# Fitting a minibinder to an HNH nuclease domain

How does a small helical protein grip a surface where charged side chains, exposed backbone and oily patches sit side by side? Covering the oily parts pays, but any polar group buried along the way needs a partner to replace the water it loses. That is the problem posed by this site on an HNH nuclease domain-containing protein from Bacillaceae. All structures and binding effects here are computed predictions, not bench measurements.

The target: MKLLNPIPKPKHKRRVPKRGNATRITQAVRNEVLNRSESRCERCGRTRAYAFEMAHLINASQGGRGDDPANVVLLCGPSVNTGTCHNFADYTAKGREWRRKKHEELKRYYG

The 64-residue starting binder: MSPEFIDYLARQYDAYQRGENFIPDEDDVRELKRRNPEDFEAVPGTEEAFEEFMDRFFRELRAQ

Co-folded model of the target and the binder:
């Protein structure tokens, strides 16, 4: 017989995690990506830029998960600047190919 | 140029001047760009030109 109501958790001290859009980058993933990257751009390695931006490798518009650190990288930005890796990744055909290869690399890294 | 975009640039400029990384929330930037596409297009596209623009812009703003 399966227990339908196991011992209840404390109601007032528990927060049910929001069941939101799985494409949103979670704080846990942000922290992991910052630690993994050592706060450097994960394409060019630079440590100084006007922005560093979290980027999906499989786009959120295509269902790419934000709760999977294998799908998120830190790139130099802002993405509107054509000299940045985030611009490269989002707006060029080579950048889209780079994202696919990087995603495969990170999947192997996390195993 | 919209006040929210000026505020975004100011936060970015201030962090850069302090030697701190500016790492904005992706959703916030997407929404800001959706509301202000012409402002984003007005910003120079190379890092050197962007730096020159930011220094000039905030010098002129402070002089008002």
């Amino acid at each position: 017989m399966k227990l339908l109501n196991p011992i209840p958790k404390p109601k007032h001290k528990r927060r049910v995690p929001k069941r939101g859009n799985a494409t949103r980058i979670t704080q846990a993933v942000r922290n992991e990506v910052l630690n993994r990257s050592e706060s450097r751009c994960e394409r060019c390695g630079r440590t100084r830029a006007y922005a560093f931006e979290m980027a999906h490798l499989i786009n959120a518009s295509q269902g790419g998960r934000g709760d999977d650190p294998a799908n998120v990288v830190l790139l130099c930005g802002p993405s509107v600047n054509t000299g940045t890796c985030h611009n490269f990744a989002d707006y060029t055909a080579k950048g889209r190919e780079w994202r696919r290869k990087k995603h495969e690399e990170l999947k192997r890294y996390y195993g | 140029m919209s006040p929210e975009f000026i505020d975004y640039l100011a936060r970015q400029y201030d962090a850069y001047q302090r030697g701190e990384n500016f790492i904005p929330d992706e959703d916030d930037v997407r929404e800001l760009k959706r509301r202000n596409p012409e402002d984003f297009e007005a910003v120079p596209g190379t890092e050197e030109a962007f730096e020159e623009f930011m220094d000039r812009f905030f010098r002129e703003l402070r002089a008002q």

Each design makes one mutation in the parent, meaning the best binder so far, and is compared with it.

## p.Lys33Ile

Lys33, in the binder's second helix, grazes target Tyr91. Is predicted binding lower or higher with isoleucine there?

Lower. The design has no reliably modelled pose, and the loss of so faint a contact does not explain why.

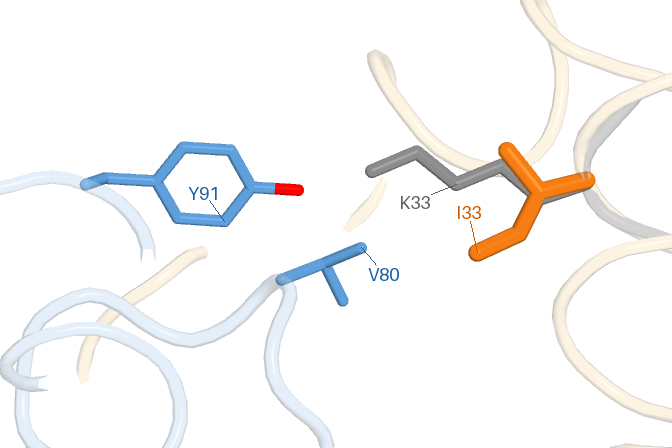
The p.Lys33Ile design laid onto the parent's pose, with the old side chain gray, the new one orange, and target Val80 and Tyr91 blue. Only one of the repeated predictions is pictured each time, with dashes for its possible hydrogen bonds; the discussion ignores those that don't recur across predictions.

## p.Asp25Gly

Asp25, in a binder loop, just reaches target Arg30. Is glycine expected to enhance or reduce affinity?

It is expected to reduce it, and again no dependable pose emerges. Glycine may loosen the loop while removing a weak charge attraction.

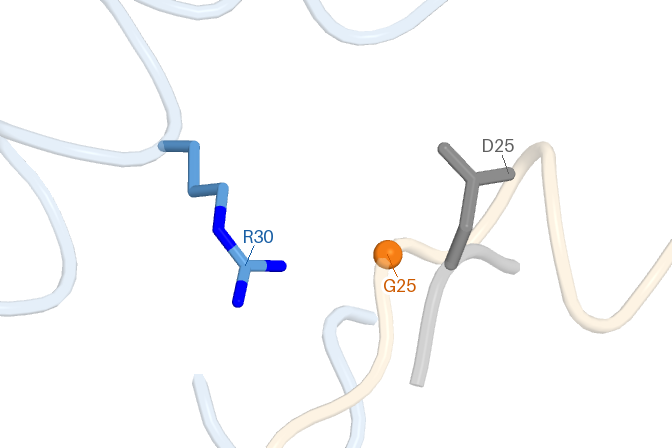
The p.Asp25Gly mutation beside target Arg30.

## p.Gln12Met

Gln12, in the binder's first helix, rests against target Tyr50. Is binding lost with methionine?

No, a large gain is predicted, and this design becomes the parent. Met12 keeps the contact and also reaches target Pro78. A flexible, nonpolar side chain probably suits these rings better than a polar amide does.

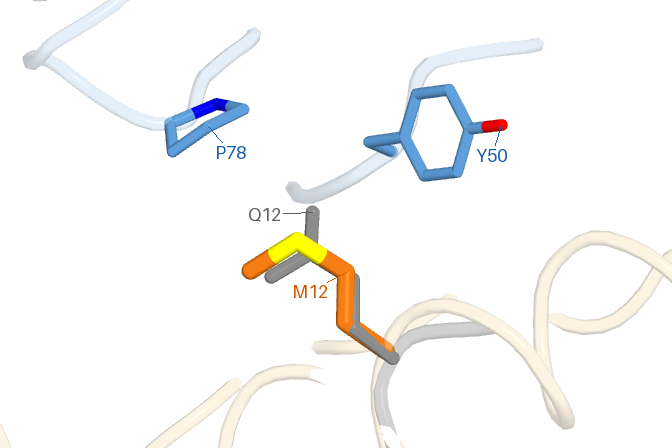
The p.Gln12Met mutation with target Tyr50 and Pro78.

## p.Asn21Trp

The binder's loop residue Asn21 lies against target Phe52. Is predicted binding lower or higher with tryptophan?

Essentially the same, so the parent stays. Trp21 spreads over target Ser39, Arg40, Thr47, Phe52 and Leu74, and hydrogen-bonds to the Thr47 backbone. However, binder Phe22 loses its packing against target Ala51, which may offset the wider footprint.

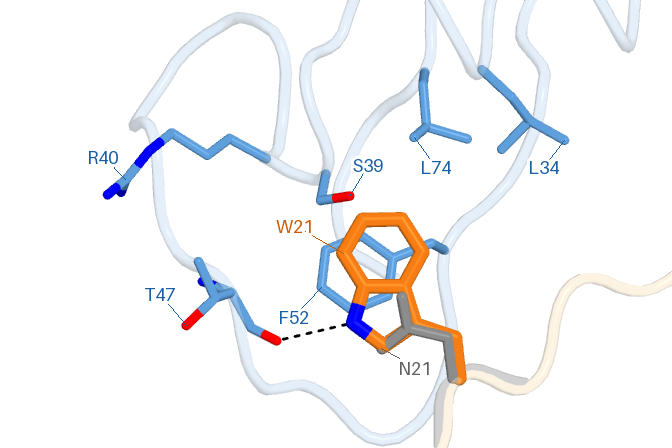
The p.Asn21Trp mutation among target Leu34, Ser39, Arg40, Thr47, Phe52 and Leu74.

## p.Tyr16Val

Tyr16, in the binder's first helix, covers target Arg48, Ala49 and Tyr50, and its backbone hydrogen-bonds to Arg48. Should we expect valine to enhance or reduce affinity?

A sharp reduction is predicted. Val16 retains only the contact with target Tyr50, so it is probably too short to span this loop.

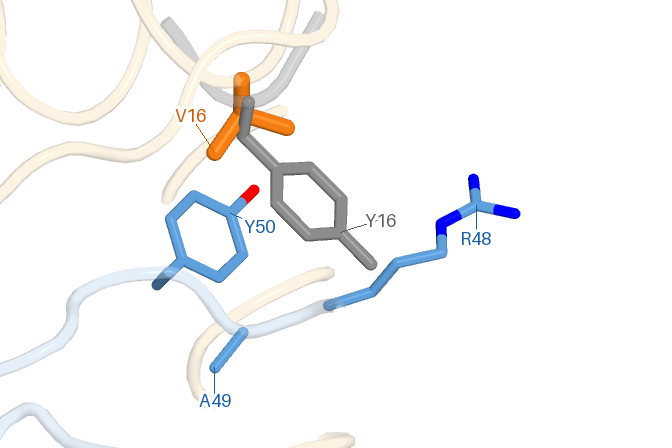
The p.Tyr16Val mutation facing target Arg48, Ala49 and Tyr50.

## p.Asp28Glu

Asp28, in the binder's second helix, has no lasting contact with the target. Is binding lost with glutamate?

No, it is preserved in the prediction, and the parent stays. Glu28 finds no steady partner either. Nearby, binder Glu26 trades a hydrogen bond to target His56 for a salt bridge with target Arg30, with no evident net benefit.

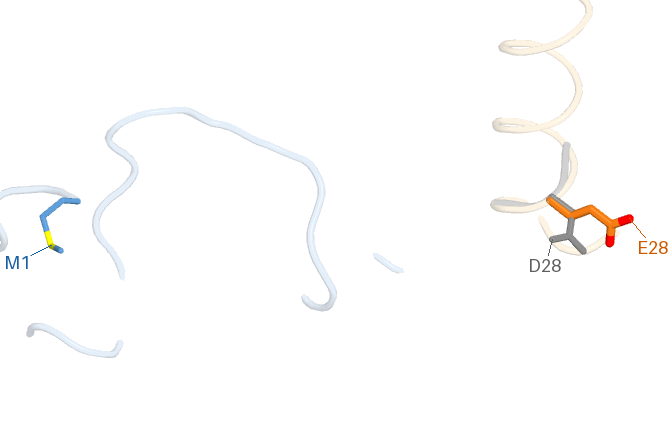
The p.Asp28Glu mutation, shown with target Met1.

## p.Phe22Glu

The binder's loop residue Phe22 sits against target Ala51 and pairs backbone to backbone with target Phe52. Is predicted binding lower or higher with glutamate?

Much lower. The backbone hydrogen bond survives, but the packing disappears. A carboxylate, which prefers water, is likely a poor substitute for a ring on this nonpolar patch.

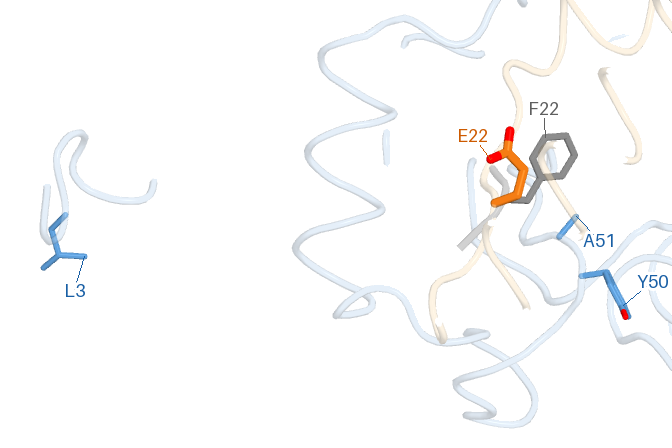
The p.Phe22Glu mutation with target Leu3, Tyr50 and Ala51.

## p.Tyr16Glu

The parent's Tyr16 lies along target Arg48, Ala49 and Tyr50. Is glutamate, with a charge opposite to the arginine's, expected to enhance or reduce affinity?

It is expected to reduce it greatly. Glu16 forms no salt bridge and, like valine, touches only target Tyr50. This loop appears to reward a broad ring over a complementary charge.

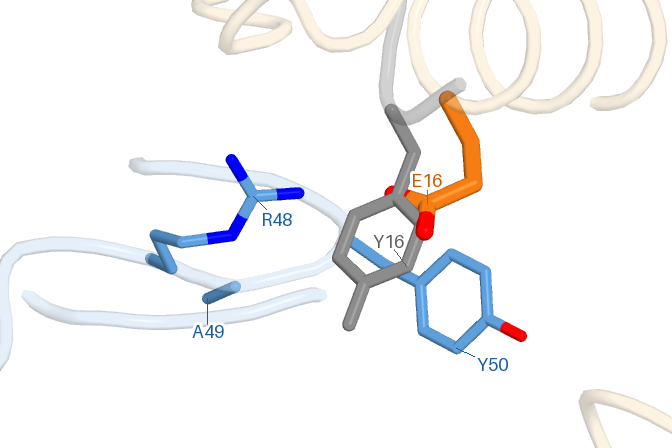
The p.Tyr16Glu mutation beside target Arg48, Ala49 and Tyr50.

## p.Glu51Arg

Glu51, in the binder's fourth helix, leans on target Tyr50. Is binding lost when arginine reverses the charge?

No, predicted binding improves, and Arg51 joins Met12 in the parent. It still contacts target Tyr50, while the backbone of binder Pro44 gains a hydrogen bond to target Asn81. Arginine's flat, positive tip may be a better partner for an aromatic ring.

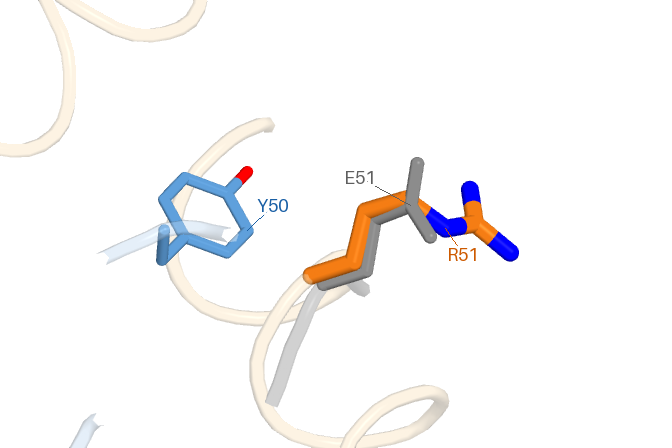
The p.Glu51Arg mutation next to target Tyr50.

## p.Phe40Tyr

Phe40, in the binder's third helix, presses against target Val80. Is predicted binding lower or higher with tyrosine's added hydroxyl?

Lower. Tyr40 keeps the contact, but the backbones of binder Pro44 and Gly45 lose hydrogen bonds to target Asn81 and Thr82, respectively. Accommodating the hydroxyl may nudge that binder loop out of place.

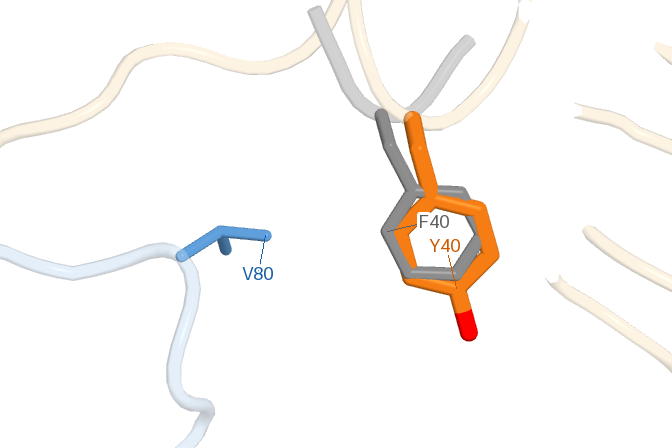
The p.Phe40Tyr mutation against target Val80.

## p.Gly45Met

The binder's loop residue Gly45 hydrogen-bonds through its backbone to target Thr82. Is methionine likely to enhance or reduce affinity?

A large reduction is predicted. Met45 keeps those bonds, but binder Pro44 and Glu47 lose their contacts with target Asn81. The turn may need glycine's small size or its unusual backbone freedom.

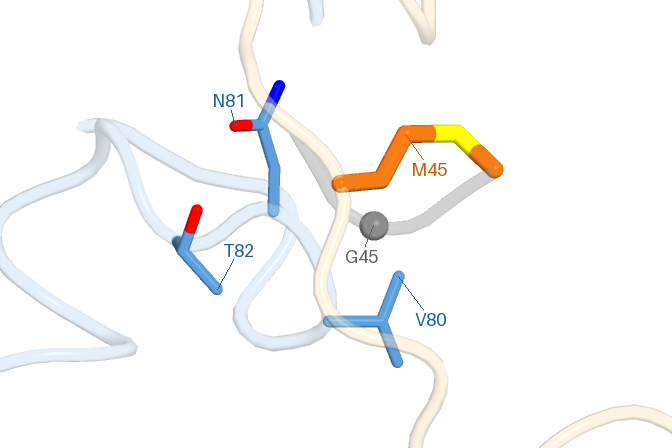
The p.Gly45Met mutation with target Val80, Asn81 and Thr82.

## p.Tyr16Trp

Binder Tyr16 still spans target Arg48, Ala49 and Tyr50. Is binding lost with tryptophan, a larger aromatic?

Yes, predicted binding declines, though less steeply than with valine or glutamate. Trp16 keeps tyrosine's contacts, so these do not explain the drop. Binder Pro44 loses its hydrogen bond to target Asn81, hinting that the extra bulk changes how the binder sits.

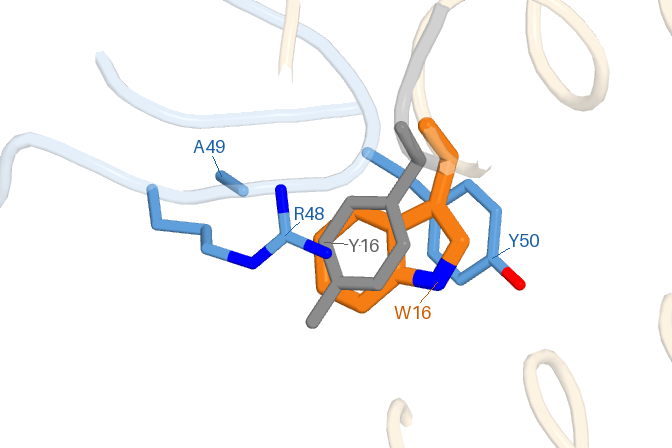
The p.Tyr16Trp mutation alongside target Arg48, Ala49 and Tyr50.

## p.Met54Arg

Met54, one helical turn from Arg51 in the binder, also touches target Tyr50. Is predicted binding lower or higher with arginine here too?

Far lower. Arg54 still meets Tyr50, so the contacts offer no clear cause. Partly burying a charge, or placing it near binder Arg51, may be costly.

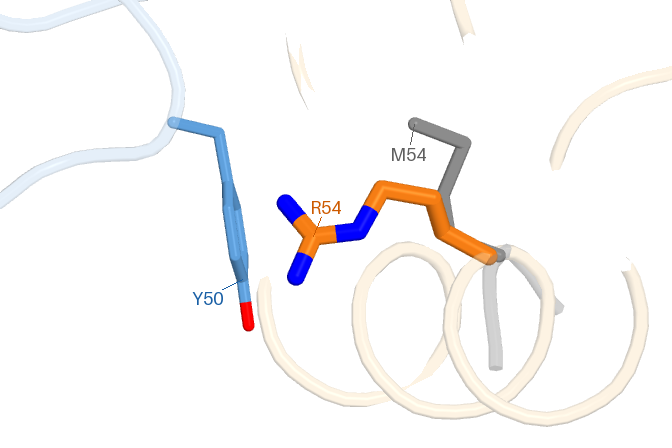
The p.Met54Arg mutation beside target Tyr50.

## p.Pro44Arg

The backbone of the binder's loop residue Pro44 hydrogen-bonds to target Asn81. Is arginine expected to enhance or reduce affinity?

It is expected to enhance it, and this design becomes the parent. The binder shifts on the target: the Arg44 backbone bonds to target Asn5, while the backbones of binder Val43 and Gly45 take over at Asn81. Gly45 also gives up part of its bonding to target Thr82. Since these new bonds use the binder's main chain, releasing proline's constraint may matter more than adding charge.

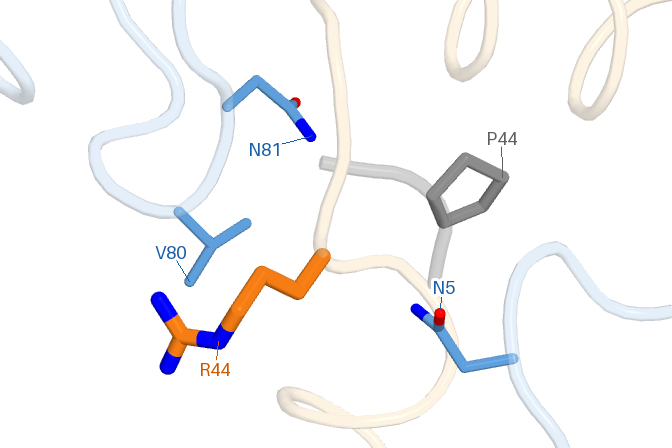
The p.Pro44Arg mutation with target Asn5, Val80 and Asn81, the earlier binder laid onto the new pose.

## p.Phe53Trp

Phe53, in the binder's fourth helix, nestles against target Leu3 and Leu4. Is binding lost with tryptophan?

No, it is predicted to hold about steady, and the parent stays. Trp53 makes no persistent target contact, which suggests that the original packing contributes little.

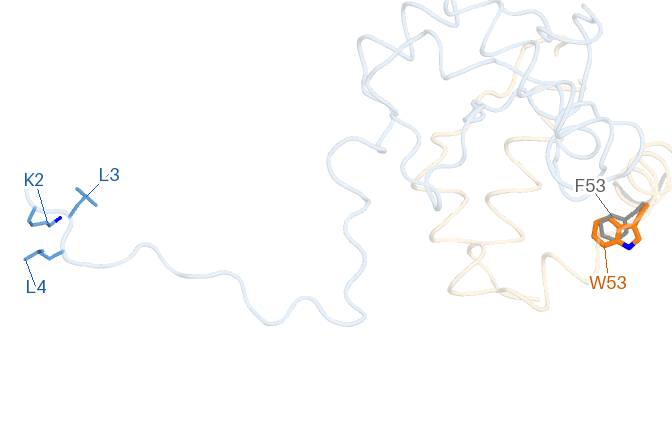
The p.Phe53Trp mutation with target Lys2, Leu3 and Leu4.

## p.Glu26Asn

Glu26, in the binder's second helix, brushes target Ile25, Arg30 and Met54. Is predicted binding lower or higher with asparagine?

Neither, so the mutation is not kept. Asn26 settles against target Ile25, and the negative charge seems dispensable here.

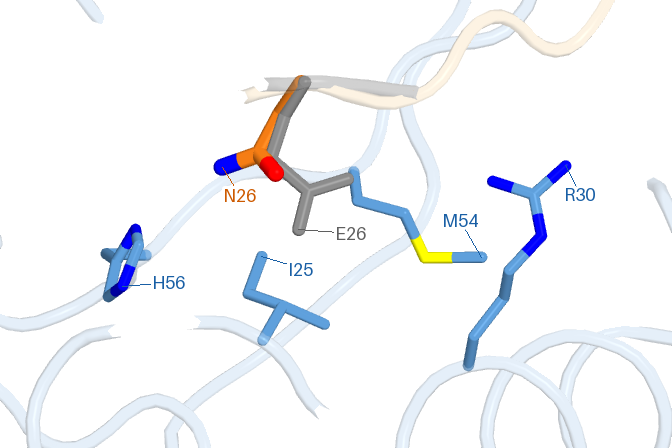
The p.Glu26Asn mutation among target Ile25, Arg30, Met54 and His56.

## What this target wants

The best design carries p.Gln12Met, p.Pro44Arg and p.Glu51Arg. It has a confidently modelled interface and is predicted to bind far better than the start.

Its sequence: MSPEFIDYLARMYDAYQRGENFIPDEDDVRELKRRNPEDFEAVRGTEEAFREFMDRFFRELRAQ

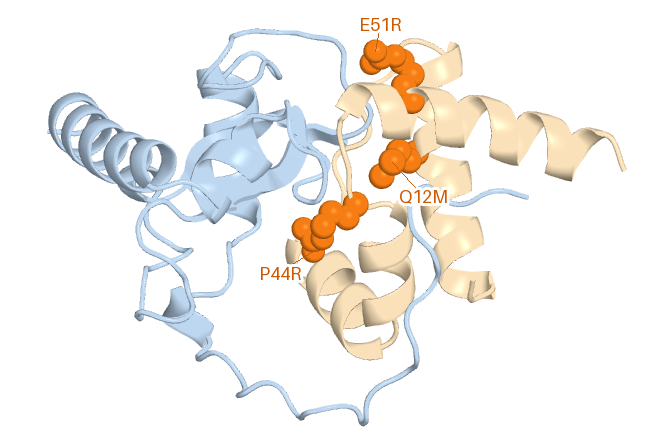
The final complex, with the target pale blue, the binder pale orange and the mutated side chains as orange spheres.

The predictions favor surrounding target Tyr50 and its neighbors with well-fitted binder side chains: nonpolar methionines at 12 and 54, tyrosine at 16 and arginine at 51. They also favor phenylalanines at binder positions 22 and 40, against target Ala51 and Val80. Along target Asn81 and Thr82, the binder's loop works through backbone hydrogen bonds, and does best with glycine at 45 and arginine replacing proline at 44.

On the binder, the predictions argue against shrinking or enlarging Tyr16, putting glutamate at 22 or arginine at 54, and adding a hydroxyl at 40 or bulk at 45. They favor keeping Asp25 and Lys33, despite those residues' faint contacts. Extra surface alone earns little, as tryptophan brings no predicted gain at 16, 21 or 53. What this target appears to reward is close packing around its Tyr50, with the binder's backbone well placed to hydrogen-bond nearby.